# Minibinder replacements against an RCK N-terminal domain-containing protein

The target was an RCK N-terminal domain-containing protein from Sphingobacteriaceae.

Target sequence: MNILITGGMSALAQKLARVFSAEDKVIFGDNVAIPDLLIAGGRYVVIPSGSSASFNHELLKVGISNESDLIIPLRKDEIVQLAACKDLFAEYGIQLAVPSHRLLEIVEFIVNPGKDLNTTVLLKGKIAGQGEPIESLENESGVCVVSDGGEELFFCCLA

Starting binder sequence: MRRELSELQEKFARDWDEEDYGFINDFFDELLELIDELEDTDDPEESDELYVNIEKGLRELRDLFRERGFDDFADEIDEILEEVDRERRAA

This is the structural model for those sequences.
């Protein structure tokens, strides 16, 4: 699976990449400065700011150009913009790991989760690398902190 | 220079959590790849271009280490830069 993780210069992005198998191809995107050598290596790509009016359009072009199957946005402004575009990205075969627009209106995100917290990716109610769907979140996706007991998920993001 | 850089990469991985600094490990990997290309080429123009790119990448990595407070690592990159300069002049 070809996966694009945003906030790519962050520890969270690097940590989340490790939940995927060796058969998956993970690349990182960020709107902050990326060292030229990393861009040249092809594993890092420049993306626009999540506050940009053209963000959804430009990110779609990046996803298509890199043959992405899944995009995992980490910055809050990216998540908010992309939640309205899940159907558009799906037309190009790209799944977005973001909560539904409805859920975004009511949930409170853990911002900049500490590195000692257990984080994972939720994809349509399934935690990446685990097979058991979570009934209350069956159609929901996003990056989550997992509670100490493993029983609760809390959506999280980068500022 | 390849051995010194690889040893520095291993030292960084032992001293610091790889999951927090994965992009630094990727940076080391890219530099090592350039060095491998340098060792494989017979073309003087390609060799000169690779030396320039390796020096540029090493300076980027050193500056990143200084910015993050890893002065010991930045100092070791400076020593590798001196070795690269010596090898370039000898070639």
């Amino acid at each position: 699976m070809n996966i694009l993780i945003t906030g790519g210069m962050s520890a969270l992005a690097q940590k989340l990449a490790r939940v995927f198998s060796a058969e998956d191809k993970v690349i990182f995107g960020d709107n902050v400065a990326i060292p030229d050598l990393l861009i040249a290596g092809g594993r890092y790509v420049v993306i626009p700011s999540g506050s940009s009016a053209s963000f959804n359009h430009e990110l779609l072009k990046v996803g298509i150009s890199n043959e992405s199957d899944l995009i995992i946005p980490l910055r809050k402004d990216e998540i908010v913009q992309l939640a309205a575009c899940k159907d558009l990205f799906a037309e190009y075969g790209i799944q977005l790991a973001v909560p539904s627009h409805r859920l975004l209106e009511i949930v409170e995100f853990i911002v900049n989760p500490g590195k000692d917290l257990n984080t994972t990716v939720l994809l349509k109610g399934k935690i990446a690398g685990q097979g058991e769907p979570i009934e209350s979140l069956e159609n929901e996706s996003g990056v989550c902190v997992v509670s100490d007991g493993g029983e609760e998920l809390f959506f999280c993001c980068l500022a | 220079m390849r051995r010194e850089l690889s040893e520095l990469q291993e030292k960084f991985a032992r001293d610091w959590d790889e999951e927090d600094y994965g992009f630094i490990n990727d940076f080391f990997d890219e530099l090592l790849e350039l060095i491998d290309e340098l060792e494989d080429t017979d073309d003087p123009e390609e060799s000169d271009e690779l030396y320039v790119n390796i020096e540029k990448g090493l300076r980027e990595l050193r500056d990143l280490f200084r910015e993050r407070g890893f002065d010991d690592f930045a100092d070791e990159i400076d020593e590798i830069l001196e070795e690269v300069d010596r090898e370039r002049r000898a070639a």

All structures and effects on binding described here were computed, not measured.

## 1. D29→H/L31→V

Predicted affinity after D29→H/L31→V stood below that of the parent sequence, the starting binder. In the binder's second helix, neither residue at position 29 made a stable target contact, and V31 met target L37 as leucine had. The shorter valine may have covered it less well, but the contacts did not explain the decline.

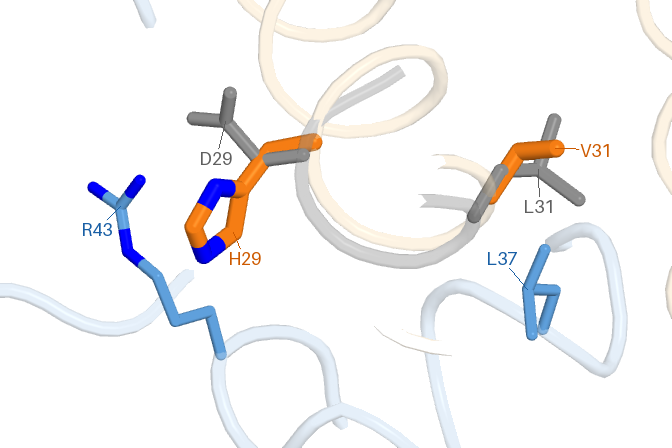
L31→V and D29→H near target L37 and R43, with old side chains gray, new ones orange and target residues blue. In every panel, a dashed line is a polar contact in that particular model; the discussion ignores those that don't recur across predictions.

## 2. E30→L/E60→Y

With E30→L/E60→Y in place, modelled binding was weaker than for the parent sequence. Binder L30 added target L38 to its existing contacts with L37 and G41. In the third helix, Y60 still touched target P35 but lost the glutamate's hydrogen bonds to the backbone of target D36 and L37. That loss plausibly outweighed the extra nonpolar contact, although contacts around binder positions 17–20 also shifted.

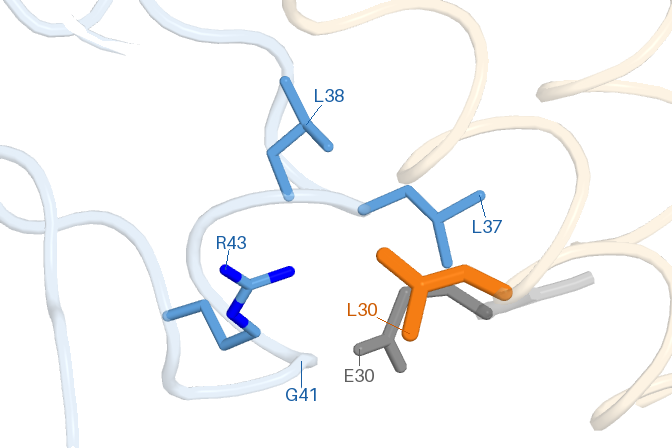
E30→L beside target L37, L38, G41 and R43.

## 3. E18→F/D26→W/D29→E/E60→L

E18→F/D26→W/D29→E/E60→L greatly weakened the predicted interaction, and the binder could not be placed reliably. In the parent sequence, D26 hydrogen-bonded to target Y44 and E60 to the target backbone. Removing both carboxylates may have cost the binder its polar anchors, but no single replacement could be blamed.

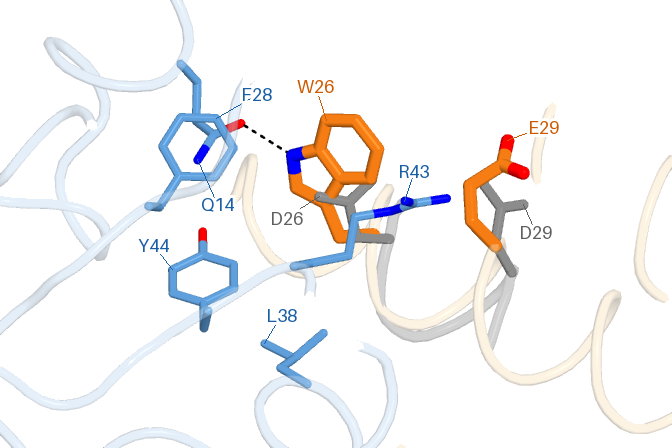
D26→W and D29→E with target Q14, F28, L38, R43 and Y44.

## 4. E18→K/E19→K/L31→I/L34→Y

After E18→K/E19→K/L31→I/L34→Y, the binder was expected to hold the target more loosely than the parent sequence did. Binder I31 and Y34 retained contact with target L37. The two loop lysines stayed near target R18, so exchanging negative for positive charge beside this arginine may have contributed.

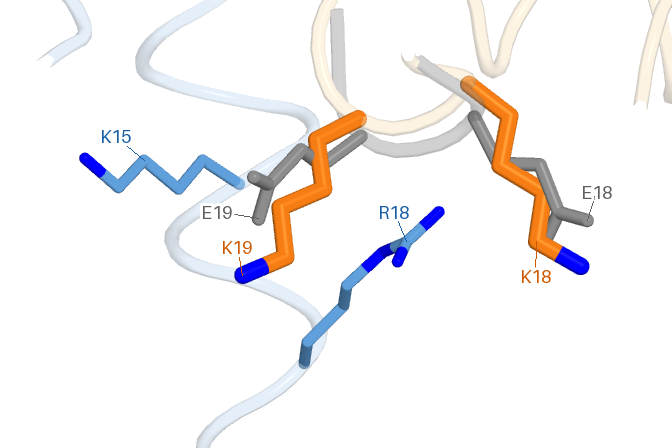
E19→K and E18→K near target K15 and R18.

## 5. D20→Y

The D20→Y candidate was predicted to bind about as well as the parent sequence. Binder D20, in the second helix, had formed a salt bridge with target K115. Tyrosine instead lay against target A11 and K115 and hydrogen-bonded to the lysine's backbone, apparently an even trade. The replacement was not kept.

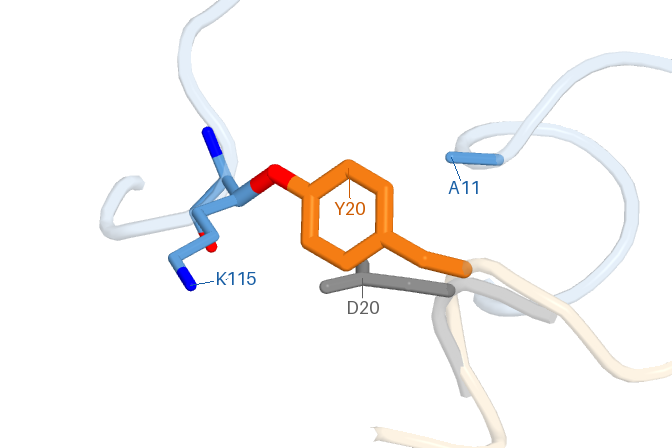
D20→Y beside target A11 and K115.

## 6. E19→T/D20→L/D26→V/L31→Y

Computed affinity after E19→T/D20→L/D26→V/L31→Y fell far below that of the parent sequence, and the binding mode was uncertain. Binder L20 could not reproduce the salt bridge to target K115, nor V26 the hydrogen bond to target Y44. These combined losses were a possible cause, as was the larger side chain facing target L37.

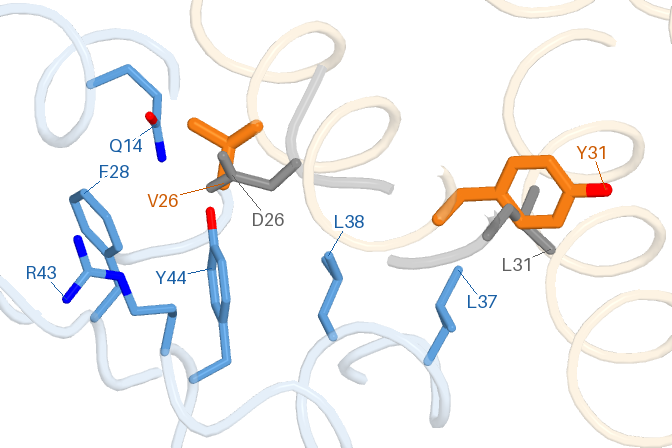
D26→V and L31→Y with target Q14, F28, L37, L38, R43 and Y44.

## 7. E19→D/E30→L

With E19→D/E30→L in place, predicted binding was stronger, and this candidate became the parent sequence. Binder E19 had merely rested against target R18, whereas the shorter aspartate formed a salt bridge with it and touched target K15. Binder L30 again reached target L38 alongside L37 and G41, this time with E60 intact. Both replacements suited their surroundings, one basic and one nonpolar, but their contributions were not separated.

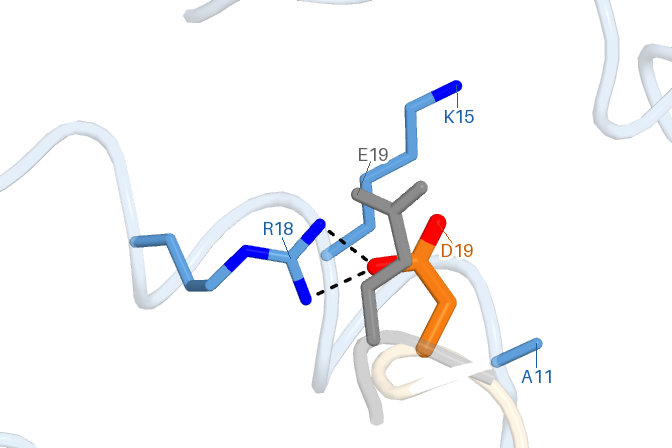
E19→D near target A11, K15 and R18.

## 8. E18→N

E18→N left the modelled strength of the interaction essentially unchanged and was not retained. Binder E18 had only grazed target R18, and asparagine made no persistent contact, suggesting that this loop position contributed little. Binder F23 also lost its contact with target L38, without evident cost.

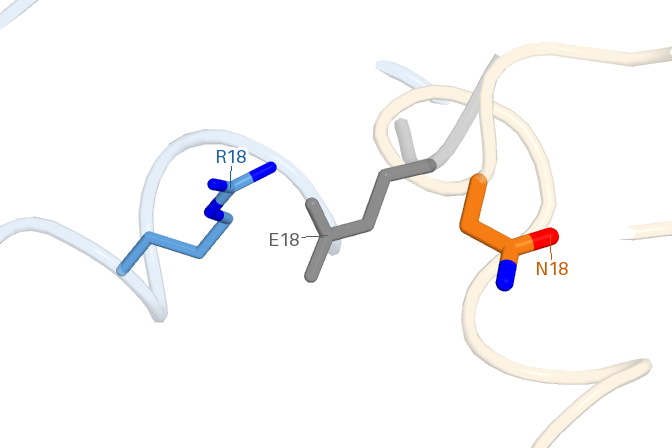
E18→N near target R18.

## 9. F27→M

After F27→M, the binder was predicted to hold the target more tightly, and the replacement was carried forward. Both side chains, projecting from the second helix, contacted target P35, L37 and L38, while binder D19 newly touched target A11. Flexible methionine may have fitted the nonpolar patch better than a rigid ring, although its unchanged partners could not establish this.

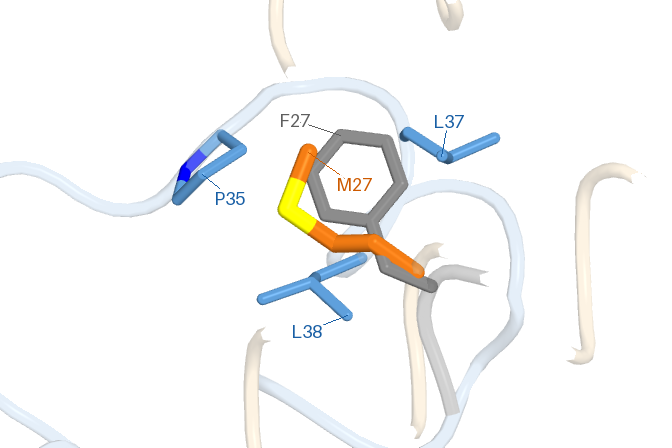
F27→M against target P35, L37 and L38.

## 10. G22→Q/F23→R/M27→F/E60→F

The G22→Q/F23→R/M27→F/E60→F candidate was judged far worse than the parent sequence in predicted binding, and no dependable complex emerged. It put a charge where binder F23 had met target M9, L38 and Y44, reversed the favorable methionine replacement, and removed the hydrogen-bonding carboxylate of binder E60. Any of these could have contributed.

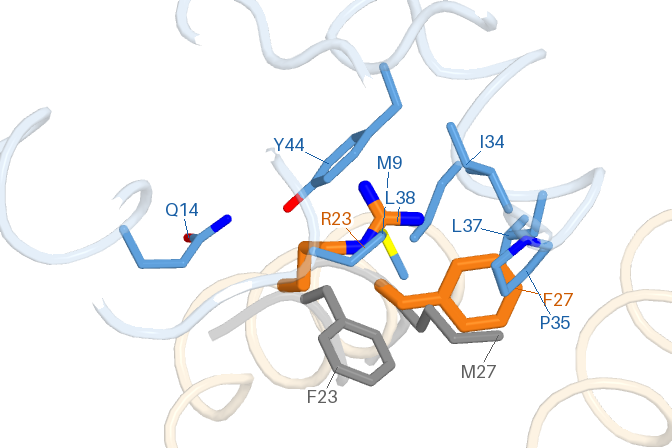
F23→R and M27→F, laid onto the parent sequence's pose, with target M9, Q14, I34, P35, L37, L38 and Y44.

## 11. D20→A/M27→I/L34→I/G57→Y

Expected affinity after D20→A/M27→I/L34→I/G57→Y stood below that of the parent sequence. Binder A20 lost the salt bridge to target K115, and the shorter, branched I27 no longer reached target L37. Binder Y57 gained contacts with target D36 and L37, but the salt bridge from binder K56 to D36 disappeared. The new contacts seemingly did not offset the losses.

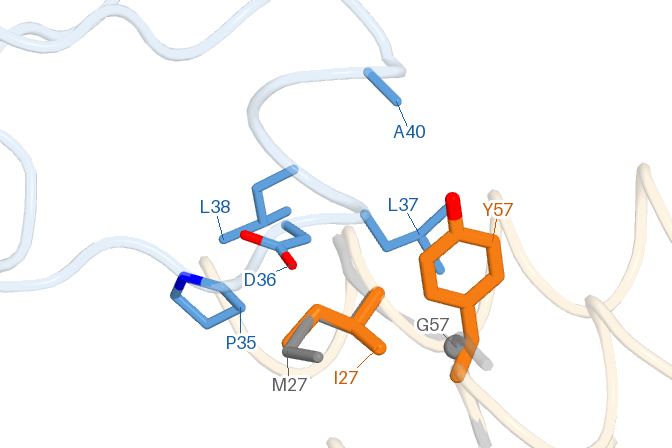
M27→I and G57→Y near target P35, D36, L37, L38 and A40.

## 12. D19→R/G22→H/F23→W/M27→N

With D19→R/G22→H/F23→W/M27→N in place, computed binding was much weaker than for the parent sequence. Binder H22 met target Q14, and W23 kept the phenylalanine's partners while hydrogen-bonding to the backbone of target M9. However, binder R19 lost the salt bridge to target R18, and polar N27 retained only target L38 of its three nonpolar partners. These two losses were the likelier causes.

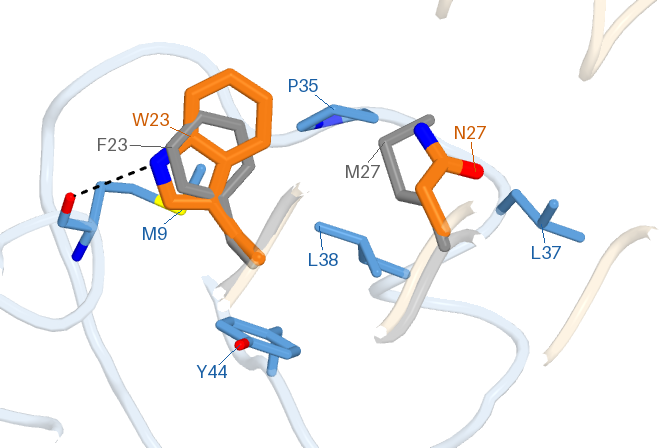
F23→W and M27→N with target M9, P35, L37, L38 and Y44.

## 13. D17→L/E60→P

D17→L/E60→P weakened the predicted interaction relative to the parent sequence. The binder's loop residue D17 had formed a salt bridge with target K115, and neither new residue engaged the target steadily. Proline forfeited the hydrogen bonds to the target backbone and may have distorted the third helix. The contacts of binder D20 with target K115 and binder K56 with target D36 also suffered.

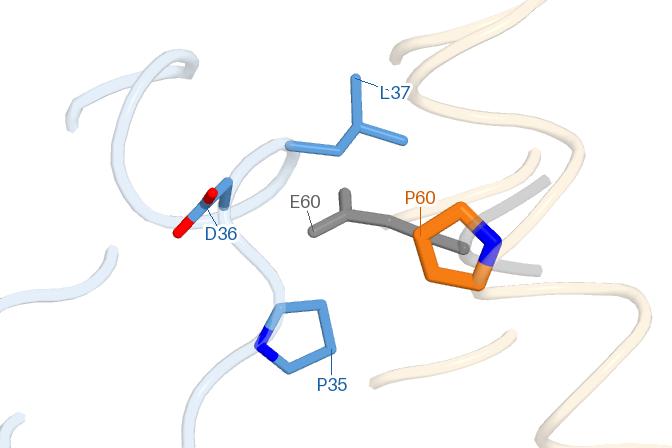
E60→P near target P35, D36 and L37.

## 14. L31→M/E60→S

After L31→M/E60→S, the modelled binder held the target far more loosely than the parent sequence did. Binder M31 preserved contact with target L37, but S60 only brushed target P35, and the salt bridge from binder K56 to target D36 was lost. Serine, though polar, was probably too short to reach the backbone that glutamate had bonded.

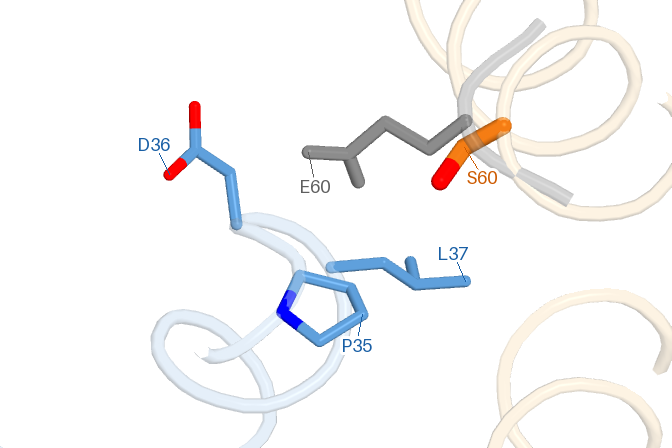
E60→S near target P35, D36 and L37.

## 15. Q9→R/F23→W/E37→A/R68→H

The Q9→R/F23→W/E37→A/R68→H candidate was judged better in predicted binding and became the parent sequence. Binder positions 9, 37 and 68 had no lasting target contacts before or after. The larger ring of binder W23 added target P35 to M9, L38 and Y44, making it the likeliest contributor, though it was not tested alone. Binder L64 also reached target P35, and binder E18 engaged target R18. The gain came despite loss of the salt bridge between binder K56 and target D36.

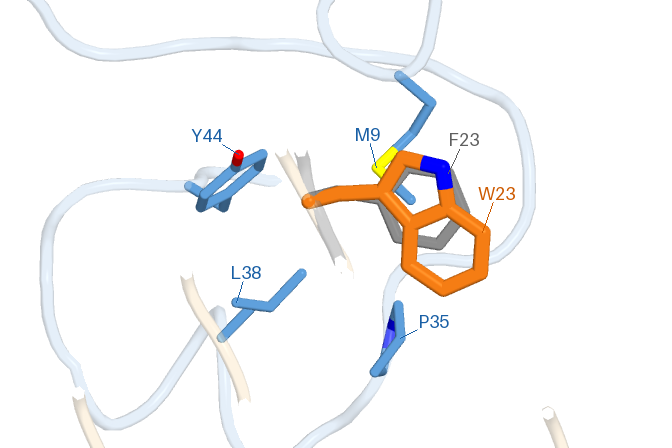
F23→W against target M9, P35, L38 and Y44.

## 16. E18→R

Predicted affinity after E18→R stood level with that of the parent sequence, which was retained. The binder's new arginine still touched target R18, but a salt bridge gave way to neighboring like charges. The lack of a penalty again suggested a peripheral position.

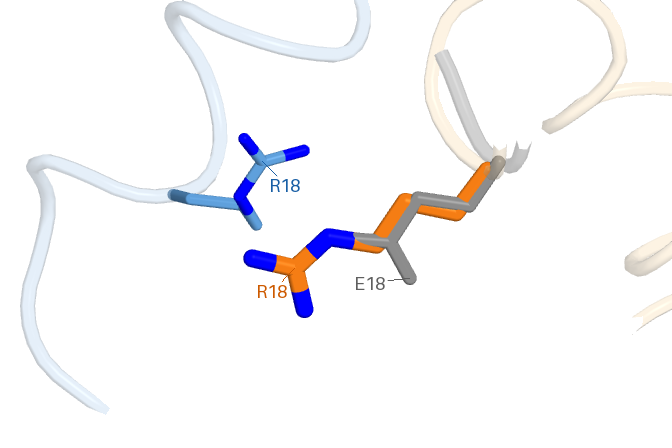
E18→R beside target R18.

## Final design and target preferences

Candidate 15 was the best overall, with a confidently modelled interface and far better predicted binding than the starting binder. It carried Q9→R/E19→D/F23→W/F27→M/E30→L/E37→A/R68→H.

Final binder sequence: MRRELSELREKFARDWDEDDYGWINDMFDLLLELIDALEDTDDPEESDELYVNIEKGLRELRDLFREHGFDDFADEIDEILEEVDRERRAA

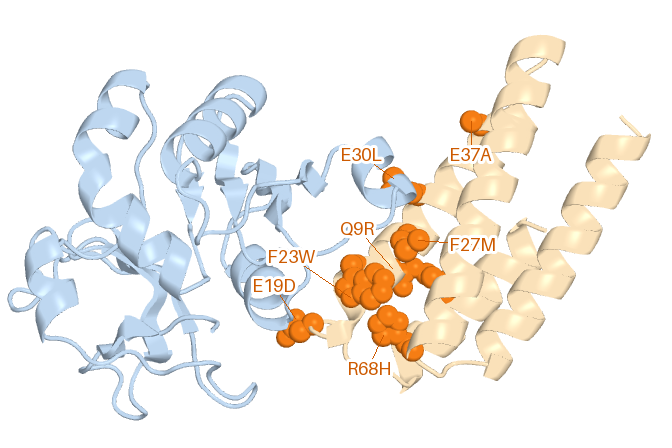
The final complex, with the target pale blue, the binder pale orange and side chains that differ from the start shown as orange spheres.

The predictions favored nonpolar coverage of target M9, P35, L37, L38 and Y44, supplied by a large aromatic at binder position 23, methionine at 27 and leucines at 30, 31 and 64. Only the benefit of methionine was isolated.

Around this patch, the predictions favored binder carboxylates: D19 facing target R18, D26 facing target R43 and Y44, and E60 bonding to the backbone of target D36 and L37. Every candidate that replaced E60 fared worse, despite that residue's proximity to the acidic D36, although each carried other replacements. Binder position 20, facing target K115, accepted aspartate or tyrosine, and position 18 tolerated either charge.

The predictions argued against combinations that removed D26 or E60, placed a positive charge at binder position 19 or 23, or put a shorter branched or polar side chain at 27.